# Mutating a nanobody against urease subunit gamma

The target is urease subunit gamma from Streptococcus salivarius: MQLTMREQEKMMISLAAMIAQRRKDKGIKLNHPEAVALITDYVLEGAREGKTVAQLMDEARNLLTREDVMEGIAEMIPMIQVEATFTDSTKLVTVHDPIQ

The starting nanobody, numbered sequentially rather than by an antibody scheme: EVQLVESGGGVVQPGGSLRLSCAASGFTGILKMEYWYRQAAGIERELIASILLTTVAIYVKSVKGRFTISRDNSENTMYLQMNSLRAEDTGLYYCAKPSEFFPDGPLPLPEIIDYWGQGTLVTVSS

Here is the predicted structure of the unmutated complex.
Amino acid sequence: MQLTMREQEKMMISLAAMIAQRRKDKGIKLNHPEAVALITDYVLEGAREGKTVAQLMDEARNLLTREDVMEGIAEMIPMIQVEATFTDSTKLVTVHDPIQ
Amino acid sequence: EVQLVESGGGVVQPGGSLRLSCAASGFTGILKMEYWYRQAAGIERELIASILLTTVAIYVKSVKGRFTISRDNSENTMYLQMNSLRAEDTGLYYCAKPSEFFPDGPLPLPEIIDYWGQGTLVTVSS
Repeated sequence: MQLTMREQEKMMISLAAMIAQRRKDKGIKLNHPEAVALITDYVLEGAREGKTVAQLMDEARNLLTREDVMEGIAEMIPMIQVEATFTDSTKLVTVHDPIQ
Repeated sequence: EVQLVESGGGVVQPGGSLRLSCAASGFTGILKMEYWYRQAAGIERELIASILLTTVAIYVKSVKGRFTISRDNSENTMYLQMNSLRAEDTGLYYCAKPSEFFPDGPLPLPEIIDYWGQGTLVTVSS
């Protein structure tokens, strides 16, 4: 085993977010997993950076607008919960209506 | 052979709880979105919850706060814990899984999703 399962999950999410960001930068409207990957990666990276749950819940709502995603996607993600590891513990970050 | 099998449906009174399971077999790879859909009579299937690995859960407005999606990697099984059930929750519940994590199409539209279970019936009788 080269990587733990948790490491594999985080690396796959990170790669998915980089691909989704590249597509967004080209003006491609994102689908559901692409939007999920971007929001999730922001939360995971923010936890490693030492941000608080409260900061991440607020900041993650500023990543994507309705114009960035395919029609209907914003309504399919009214609530997203990300399990992230902070310096002191693993916590659940809940983001309401992240795509505005 | 790839299979998804739902179980745990049944008849319950309003306010009650049920726990649905979706056992997956024959899948390779680990990185996939997994979905719960439901279908009431005369209505198209609707997405109600999604999970990515063990890290992320997503809920639609009608079920948030009442339903919890989770995953057991060791048994390759996804769960939907349904609490505070209402008559409106009556329907067939399907688990669904695309073959690719990054399909080029408009996920999570049902027409794009490759693998479906046969459904498990949930009836909330008043």

All structures and effects on binding here are computer predictions, not measurements.

## Y35L, P103E and P108F

If Y35L, P103E and P108F are made together, the nanobody is predicted to bind far worse than the starting design, our first reference. In CDR3, E103 trades a backbone hydrogen bond to target N31 for a salt bridge with R23, while F108 keeps target H32 but loses M76. In CDR1, L35 gives up the tyrosine's faint contacts. No single mutation can take the blame, and all are dropped.

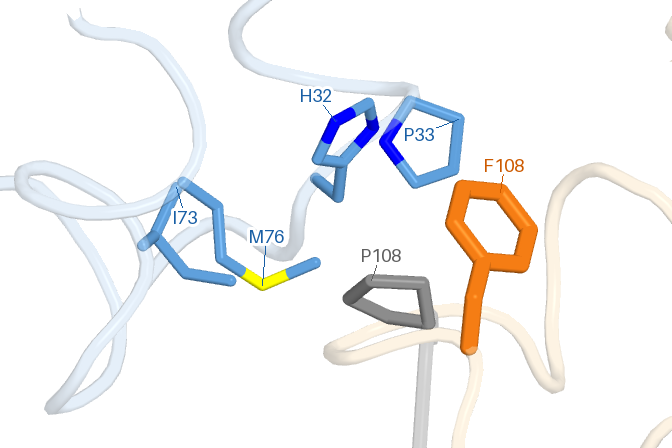
P108F, with the old side chain in gray, the new one in orange, and target H32, P33, I73 and M76 in blue. Throughout, dashed lines are the polar contacts of just the one model drawn; a bond that most other predictions lack is treated as absent in the text.

## L107Y

Given L107Y, the model expects essentially unaltered binding. The CDR3 leucine rests against target P33 and shares a backbone hydrogen bond with H32, whereas the tyrosine lies against H32, I73 and M76. The trade appears even, and the reference stays.

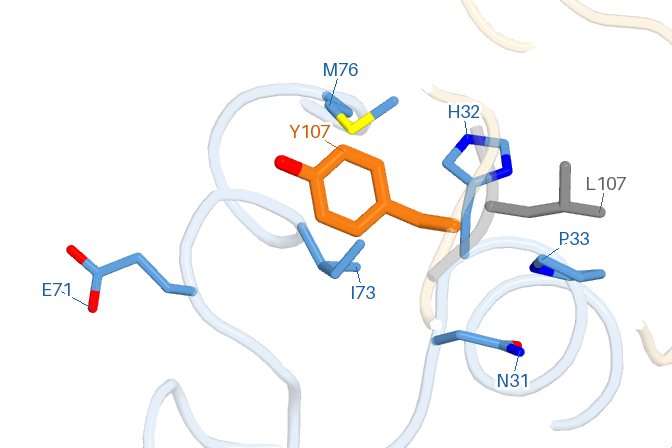
L107Y beside target H32, P33, I73 and M76.

## T55I and V56T

Introduced into CDR2, T55I and V56T are a predicted improvement for binding. I55 gives up a hydrogen bond to target E9 but packs against R6 and E9, keeping its contacts with I13 and L44 and its backbone bond to E83. T56, similar in shape to valine, still touches target I80 and V82 and adds a hydrogen bond to T40. This candidate becomes the reference.

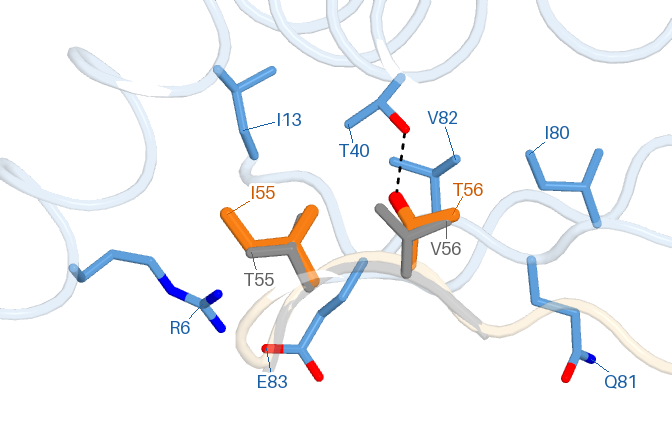
T55I and V56T among target R6, I13, T40, I80, V82 and E83.

## L31V, T54Y and I58F

If the binder takes on L31V, T54Y and I58F, its predicted engagement is severely impaired. In the reference, L31 touches target M12, T54 hydrogen-bonds to target R6 and E9, and I58 sits among target V36, I77 and I80. The candidate cannot be placed reliably, so there are no new contacts to read. The rings may be too bulky for these CDR2 sites, and the set is discarded.

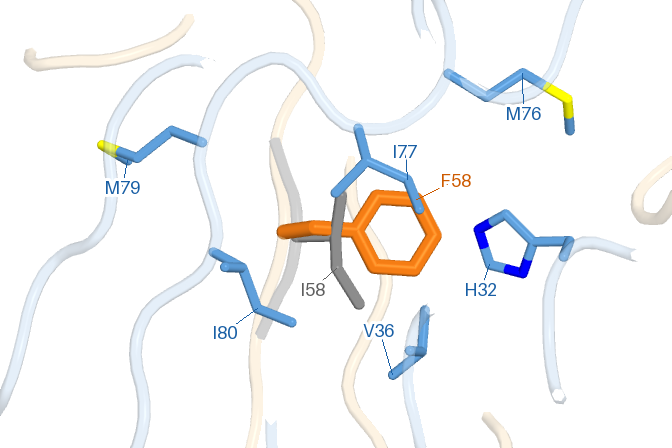
I58F with target V36, I77 and I80.

## I55F, T56I and F102Y

With I55F, T56I and F102Y, the nanobody is expected to bind worse. F55 keeps much of the isoleucine's packing but leaves target E9, and I56 cannot hydrogen-bond to target T40. In CDR3, Y102 reaches target R23 and bonds to the backbone of A16. The CDR2 losses may outweigh those gains, and the reference stands.

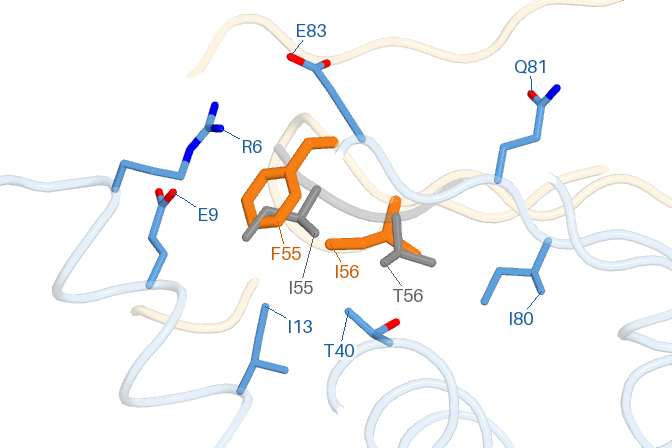
I55F and T56I near target R6, E9, I13, T40 and I80.

## M33A

Given M33A, the model expects diminished binding. The CDR1 methionine reaches target P33 and V36, while alanine makes no lasting contact. This hydrophobic patch seems to reward a long side chain, so M33 stays.

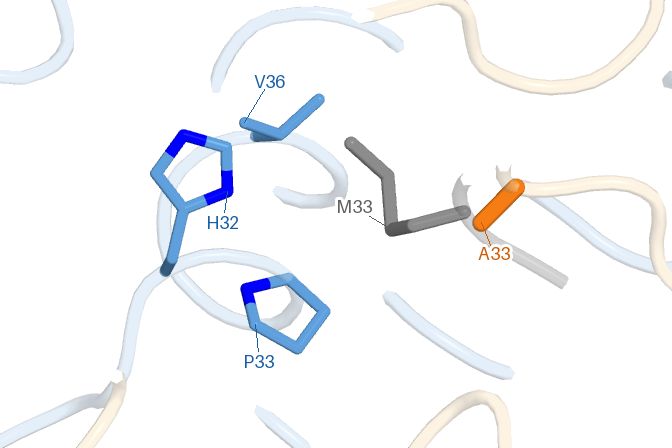
M33A opposite target H32, P33 and V36.

## L53V, F102W and P106W

Together, L53V, F102W and P106W are roughly neutral for predicted binding. V53 in CDR2 keeps target E9 but loses I13. In CDR3, W102 adds target R23 to the phenylalanine's contacts with A16, I19 and E34, and position 106 moves from target M70 to H32 and P33. The set brings no net benefit and is not kept.

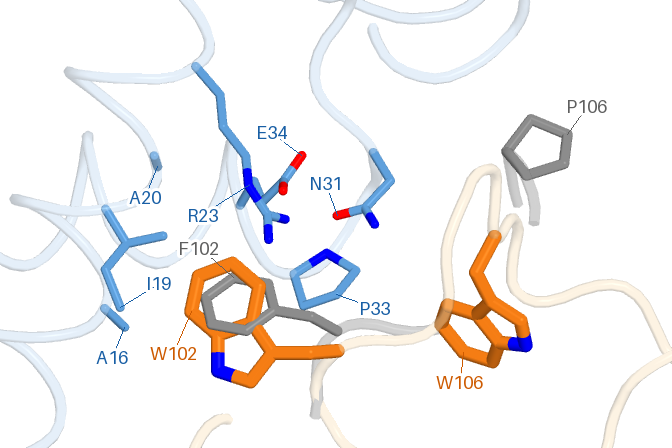
F102W and P106W with target A16, I19, R23, P33 and E34.

## L53G

If the binder takes on L53G, its engagement is predicted to be preserved. Leucine lies against target E9 and I13, while glycine only grazes E9. Binder L31 picks up both of those residues, which may compensate. The reference keeps its leucine.

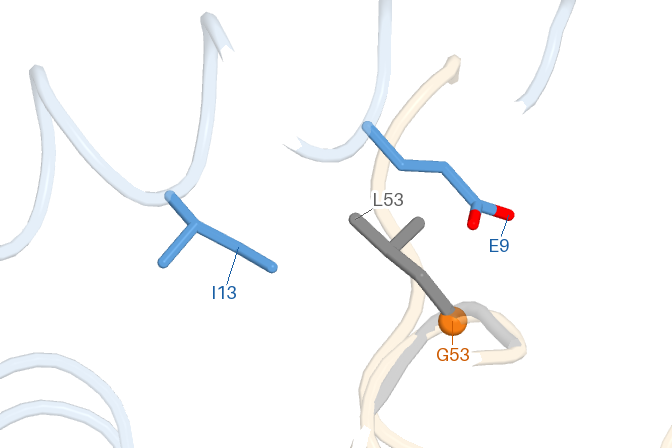
L53G next to target E9 and I13.

## A57G

If A57G is made, the nanobody is predicted to bind better. Either residue pairs its backbone with target Q81, so the contact changes lie elsewhere in CDR2: L52 gains target T40, and Y59 gains target Q81. Losing the methyl group may let this stretch settle more closely. G57 joins the reference.

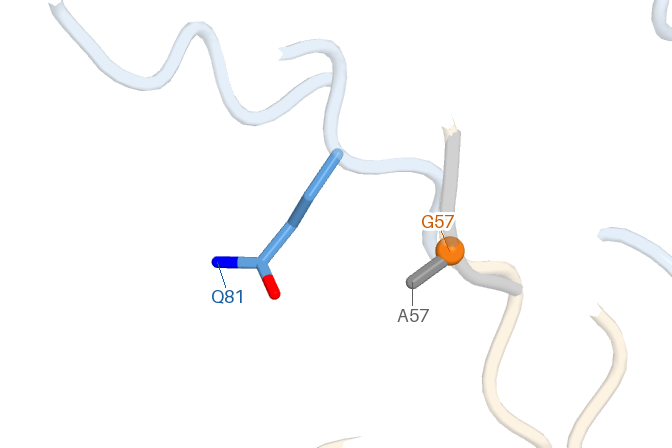
A57G alongside target Q81.

## L53N and G57I

Given L53N and G57I, the model expects weaker binding. N53 hydrogen-bonds to target E9 but gives up the leucine's hydrophobic contacts with M12 and I13. I57 keeps the backbone bond to target Q81, yet binder L52 loses target V36 and T40. Since position 53 has tolerated glycine, bulk at 57 is a plausible culprit, though this candidate cannot separate the two. Neither is kept.

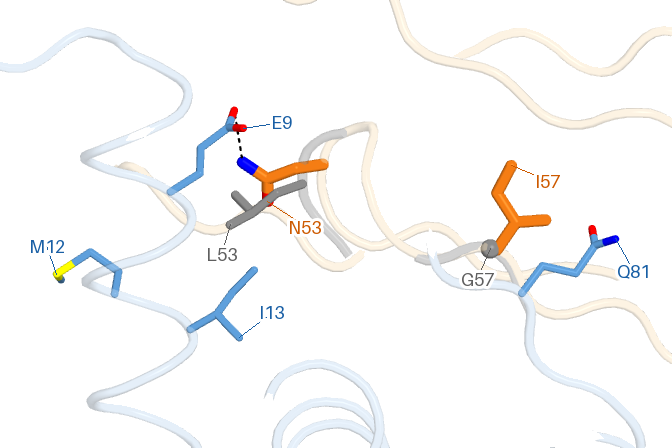
L53N and G57I with target E9, M12, I13 and Q81.

## I55E

On its own, I55E is a major setback for predicted binding. The glutamate forms a salt bridge with target R6, but it also sits close to the negatively charged E9 and loses the isoleucine's contact with L44. Repulsion, plus the cost of putting a charge against target I13, probably outweighs the bridge. I55 stays.

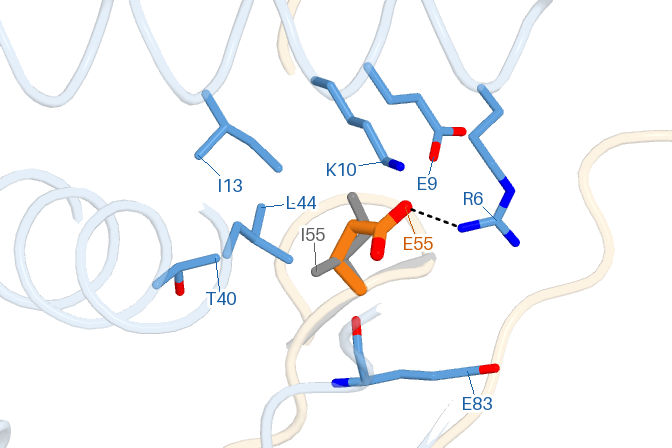
I55E amid target R6, E9, I13, L44 and E83.

## L31M, P106I and P108S

If the binder takes on L31M, P106I and P108S, its modelled engagement is impaired. M31 keeps target M12 and adds I13. I106 still touches target M70 but loses the proline's backbone bond to H32, and S108 merely brushes target M70 where proline covered H32 and M76. The CDR3 losses may be responsible, and the reference is unchanged.

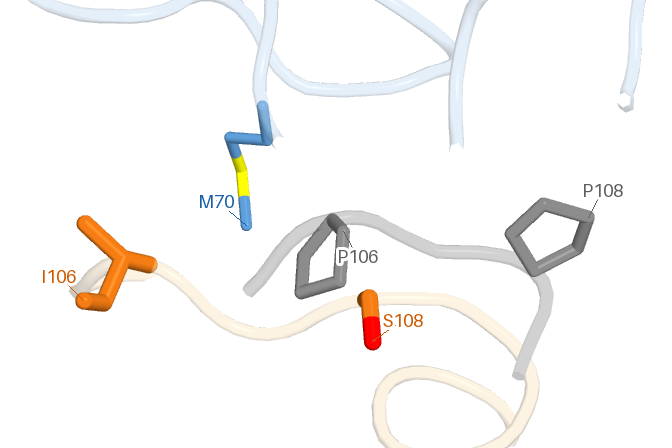
P106I and P108S near target M70, with the old binder overlaid on the new pose.

## G105A

With G105A, the nanobody is predicted to bind about equally well. The glycine's backbone hydrogen bond to target N31 disappears, and alanine finds no stable partner. Binder P108 gains a backbone bond with target H32, however, suggesting that CDR3 can shift to an equivalent arrangement. The mutation is not carried forward.

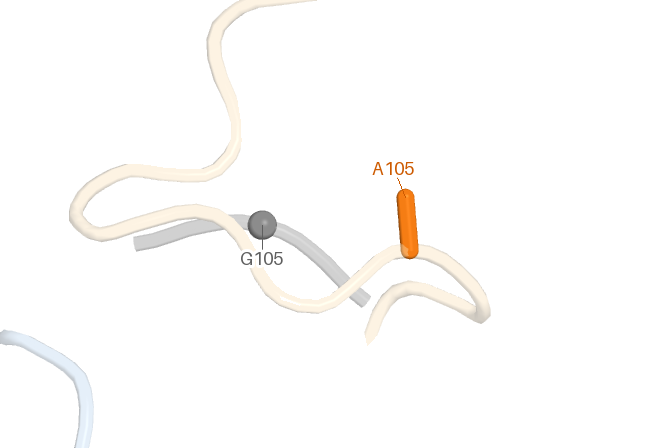
G105A, with the old binder overlaid on the new pose and no target residue near enough to draw.

## T54N and I55R

Given T54N and I55R, the model expects sharply diminished binding. N54 still touches target E9 but lacks the threonine's hydrogen bonds to it. R55 forms salt bridges with target E9 and E83, yet it approaches the positive R6 and loses both the packing against I13 and L44 and the backbone bond to E83. With both charges nearby on the target, position 55 seems to suit neither, although T54N may share the blame. Both are dropped.

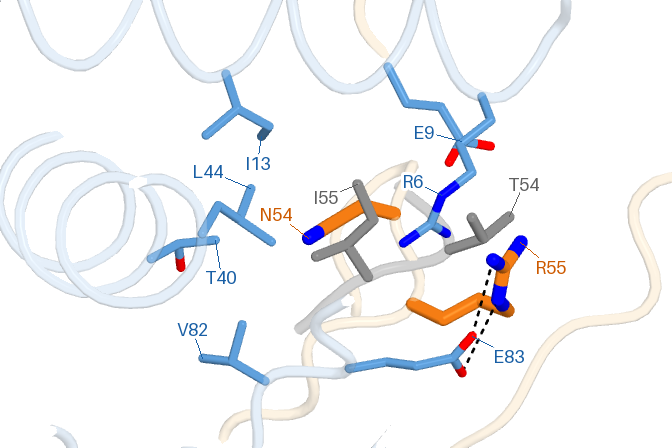
T54N and I55R among target R6, E9, I13, L44 and E83.

## T54E

Introduced alone, T54E is a predicted setback for binding. Threonine hydrogen-bonds to target E9, whereas glutamate loses that bonding and puts a like charge beside it. Either effect could explain the decline, and T54 stays.

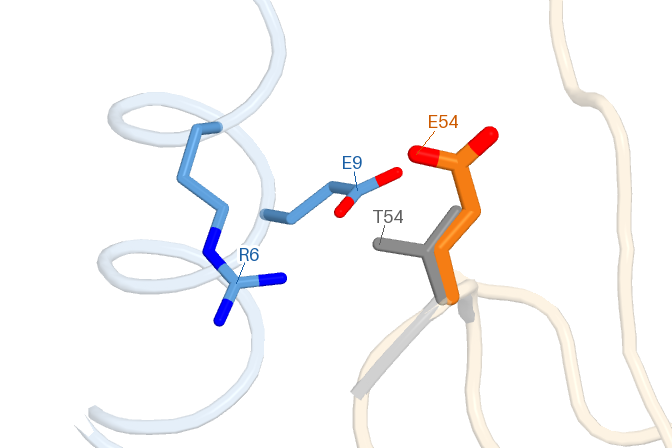
T54E facing target R6 and E9.

## M33L and S50K

If the binder takes on M33L and S50K, its engagement is expected to suffer badly. K50 in CDR2 hydrogen-bonds to target H32, which serine hardly reaches. But L33 loses target P33 and V36, and binder L52 comes away from target I13, V36 and T40. This echoes M33A, though the long lysine may also disturb the packing. The reference stands.

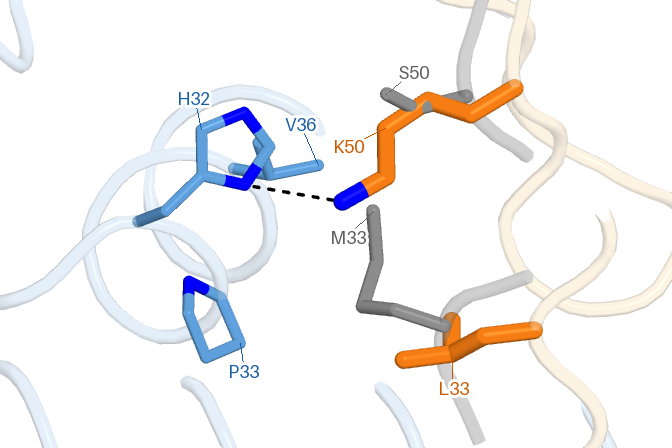
M33L and S50K by target H32, P33 and V36.

## I55T

If I55T restores the original threonine, the nanobody is predicted to bind worse. The hydrogen bond to target E9 returns and the contacts with I13 and L44 remain, but the packing against R6 and E9 goes. This isolates position 55 and suggests that isoleucine contributed to the earlier gain from T55I and V56T. It stays in the reference.

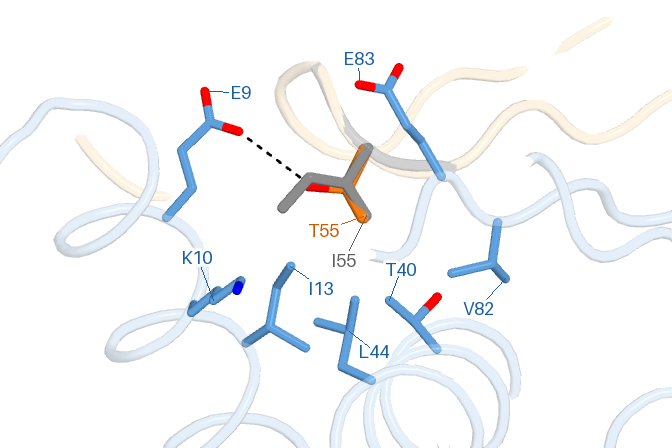
I55T with target E9, I13, L44 and E83.

## I30L, G105E and P108G

Given I30L, G105E and P108G, the model expects slightly improved binding. L30 in CDR1 touches target M12 just as isoleucine does. E105 loses the backbone bond to target N31, and G108 leaves target H32 and M76, only skimming M70. Meanwhile, binder Y35 and L109 settle against target H32, with Y35 adding a hydrogen bond. That rearrangement may explain the small gain, which cannot be assigned to one mutation. This candidate becomes the reference.

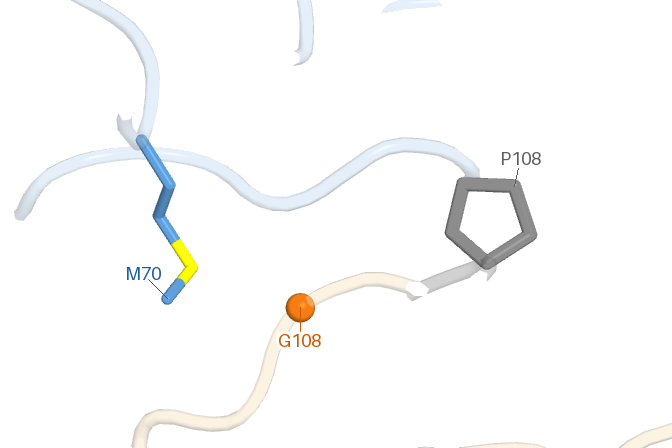
P108G near target M70, with the old binder overlaid on the new pose.

## L53G and I55T

Introduced together, L53G and I55T are probably a setback for predicted binding. G53 gives up target M12 and I13 and scarcely meets E9, while T55 replaces packing against target R6 and E9 with hydrogen bonds. The earlier single mutations point to I55T as the likelier cause. Neither is kept.

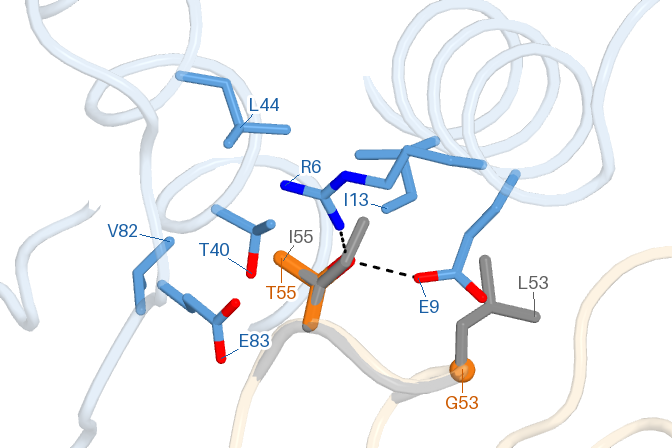
L53G and I55T among target R6, E9, I13 and L44.

## The resulting design

The best design carries I30L, T55I, V56T, A57G, G105E and P108G. It is predicted to bind far better than the starting nanobody, with a confidently modelled interface.

Its sequence is: EVQLVESGGGVVQPGGSLRLSCAASGFTGLLKMEYWYRQAAGIERELIASILLTITGIYVKSVKGRFTISRDNSENTMYLQMNSLRAEDTGLYYCAKPSEFFPDEPLGLPEIIDYWGQGTLVTVSS

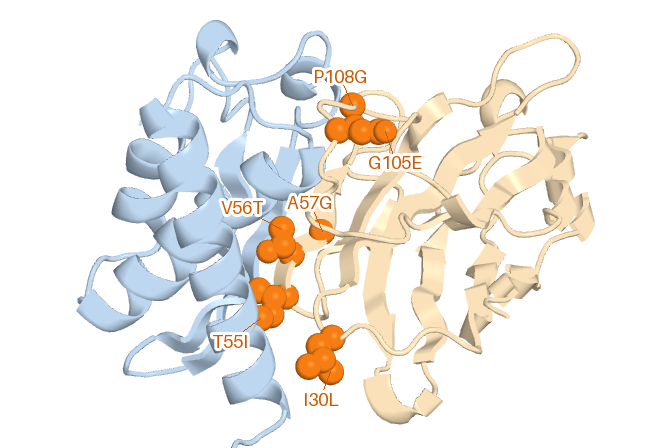
The whole final complex, with the target in pale blue, the binder in pale orange and the side chains that differ from the start as orange spheres.

## What this target wants from a binder

The predictions favor an interface built on CDR2, where the backbones of binder residues 55, 57 and 59 pair with target E83, Q81 and M79. Position 55 does best with isoleucine, which covers target I13 and L44 and lies against R6 and E9 without adding a charge. Position 54 favors a small hydrogen-bonding threonine facing target E9, and position 57 favors glycine. T56 offers a hydroxyl to target T40, though its benefit is never tested alone, and binder L52 and I58 supply hydrophobic packing around target V36.

Outside CDR2, the predictions favor the reach of methionine at 33 toward target P33 and V36. The best design also places leucines 30 and 31 on target M12, aromatic F101 and F102 around target A16, and Y35 and L109 on target H32. Binder positions 53, 105 and 107 look more forgiving.

The changes to avoid, by these predictions, are a charge at 55, an acid at 54 and a shorter side chain at 33. Added bulk at 54, 57 or 58 is also suspect, though that evidence comes from combined mutations. Here, a new salt bridge or hydrogen bond seldom appears to repay lost hydrophobic packing.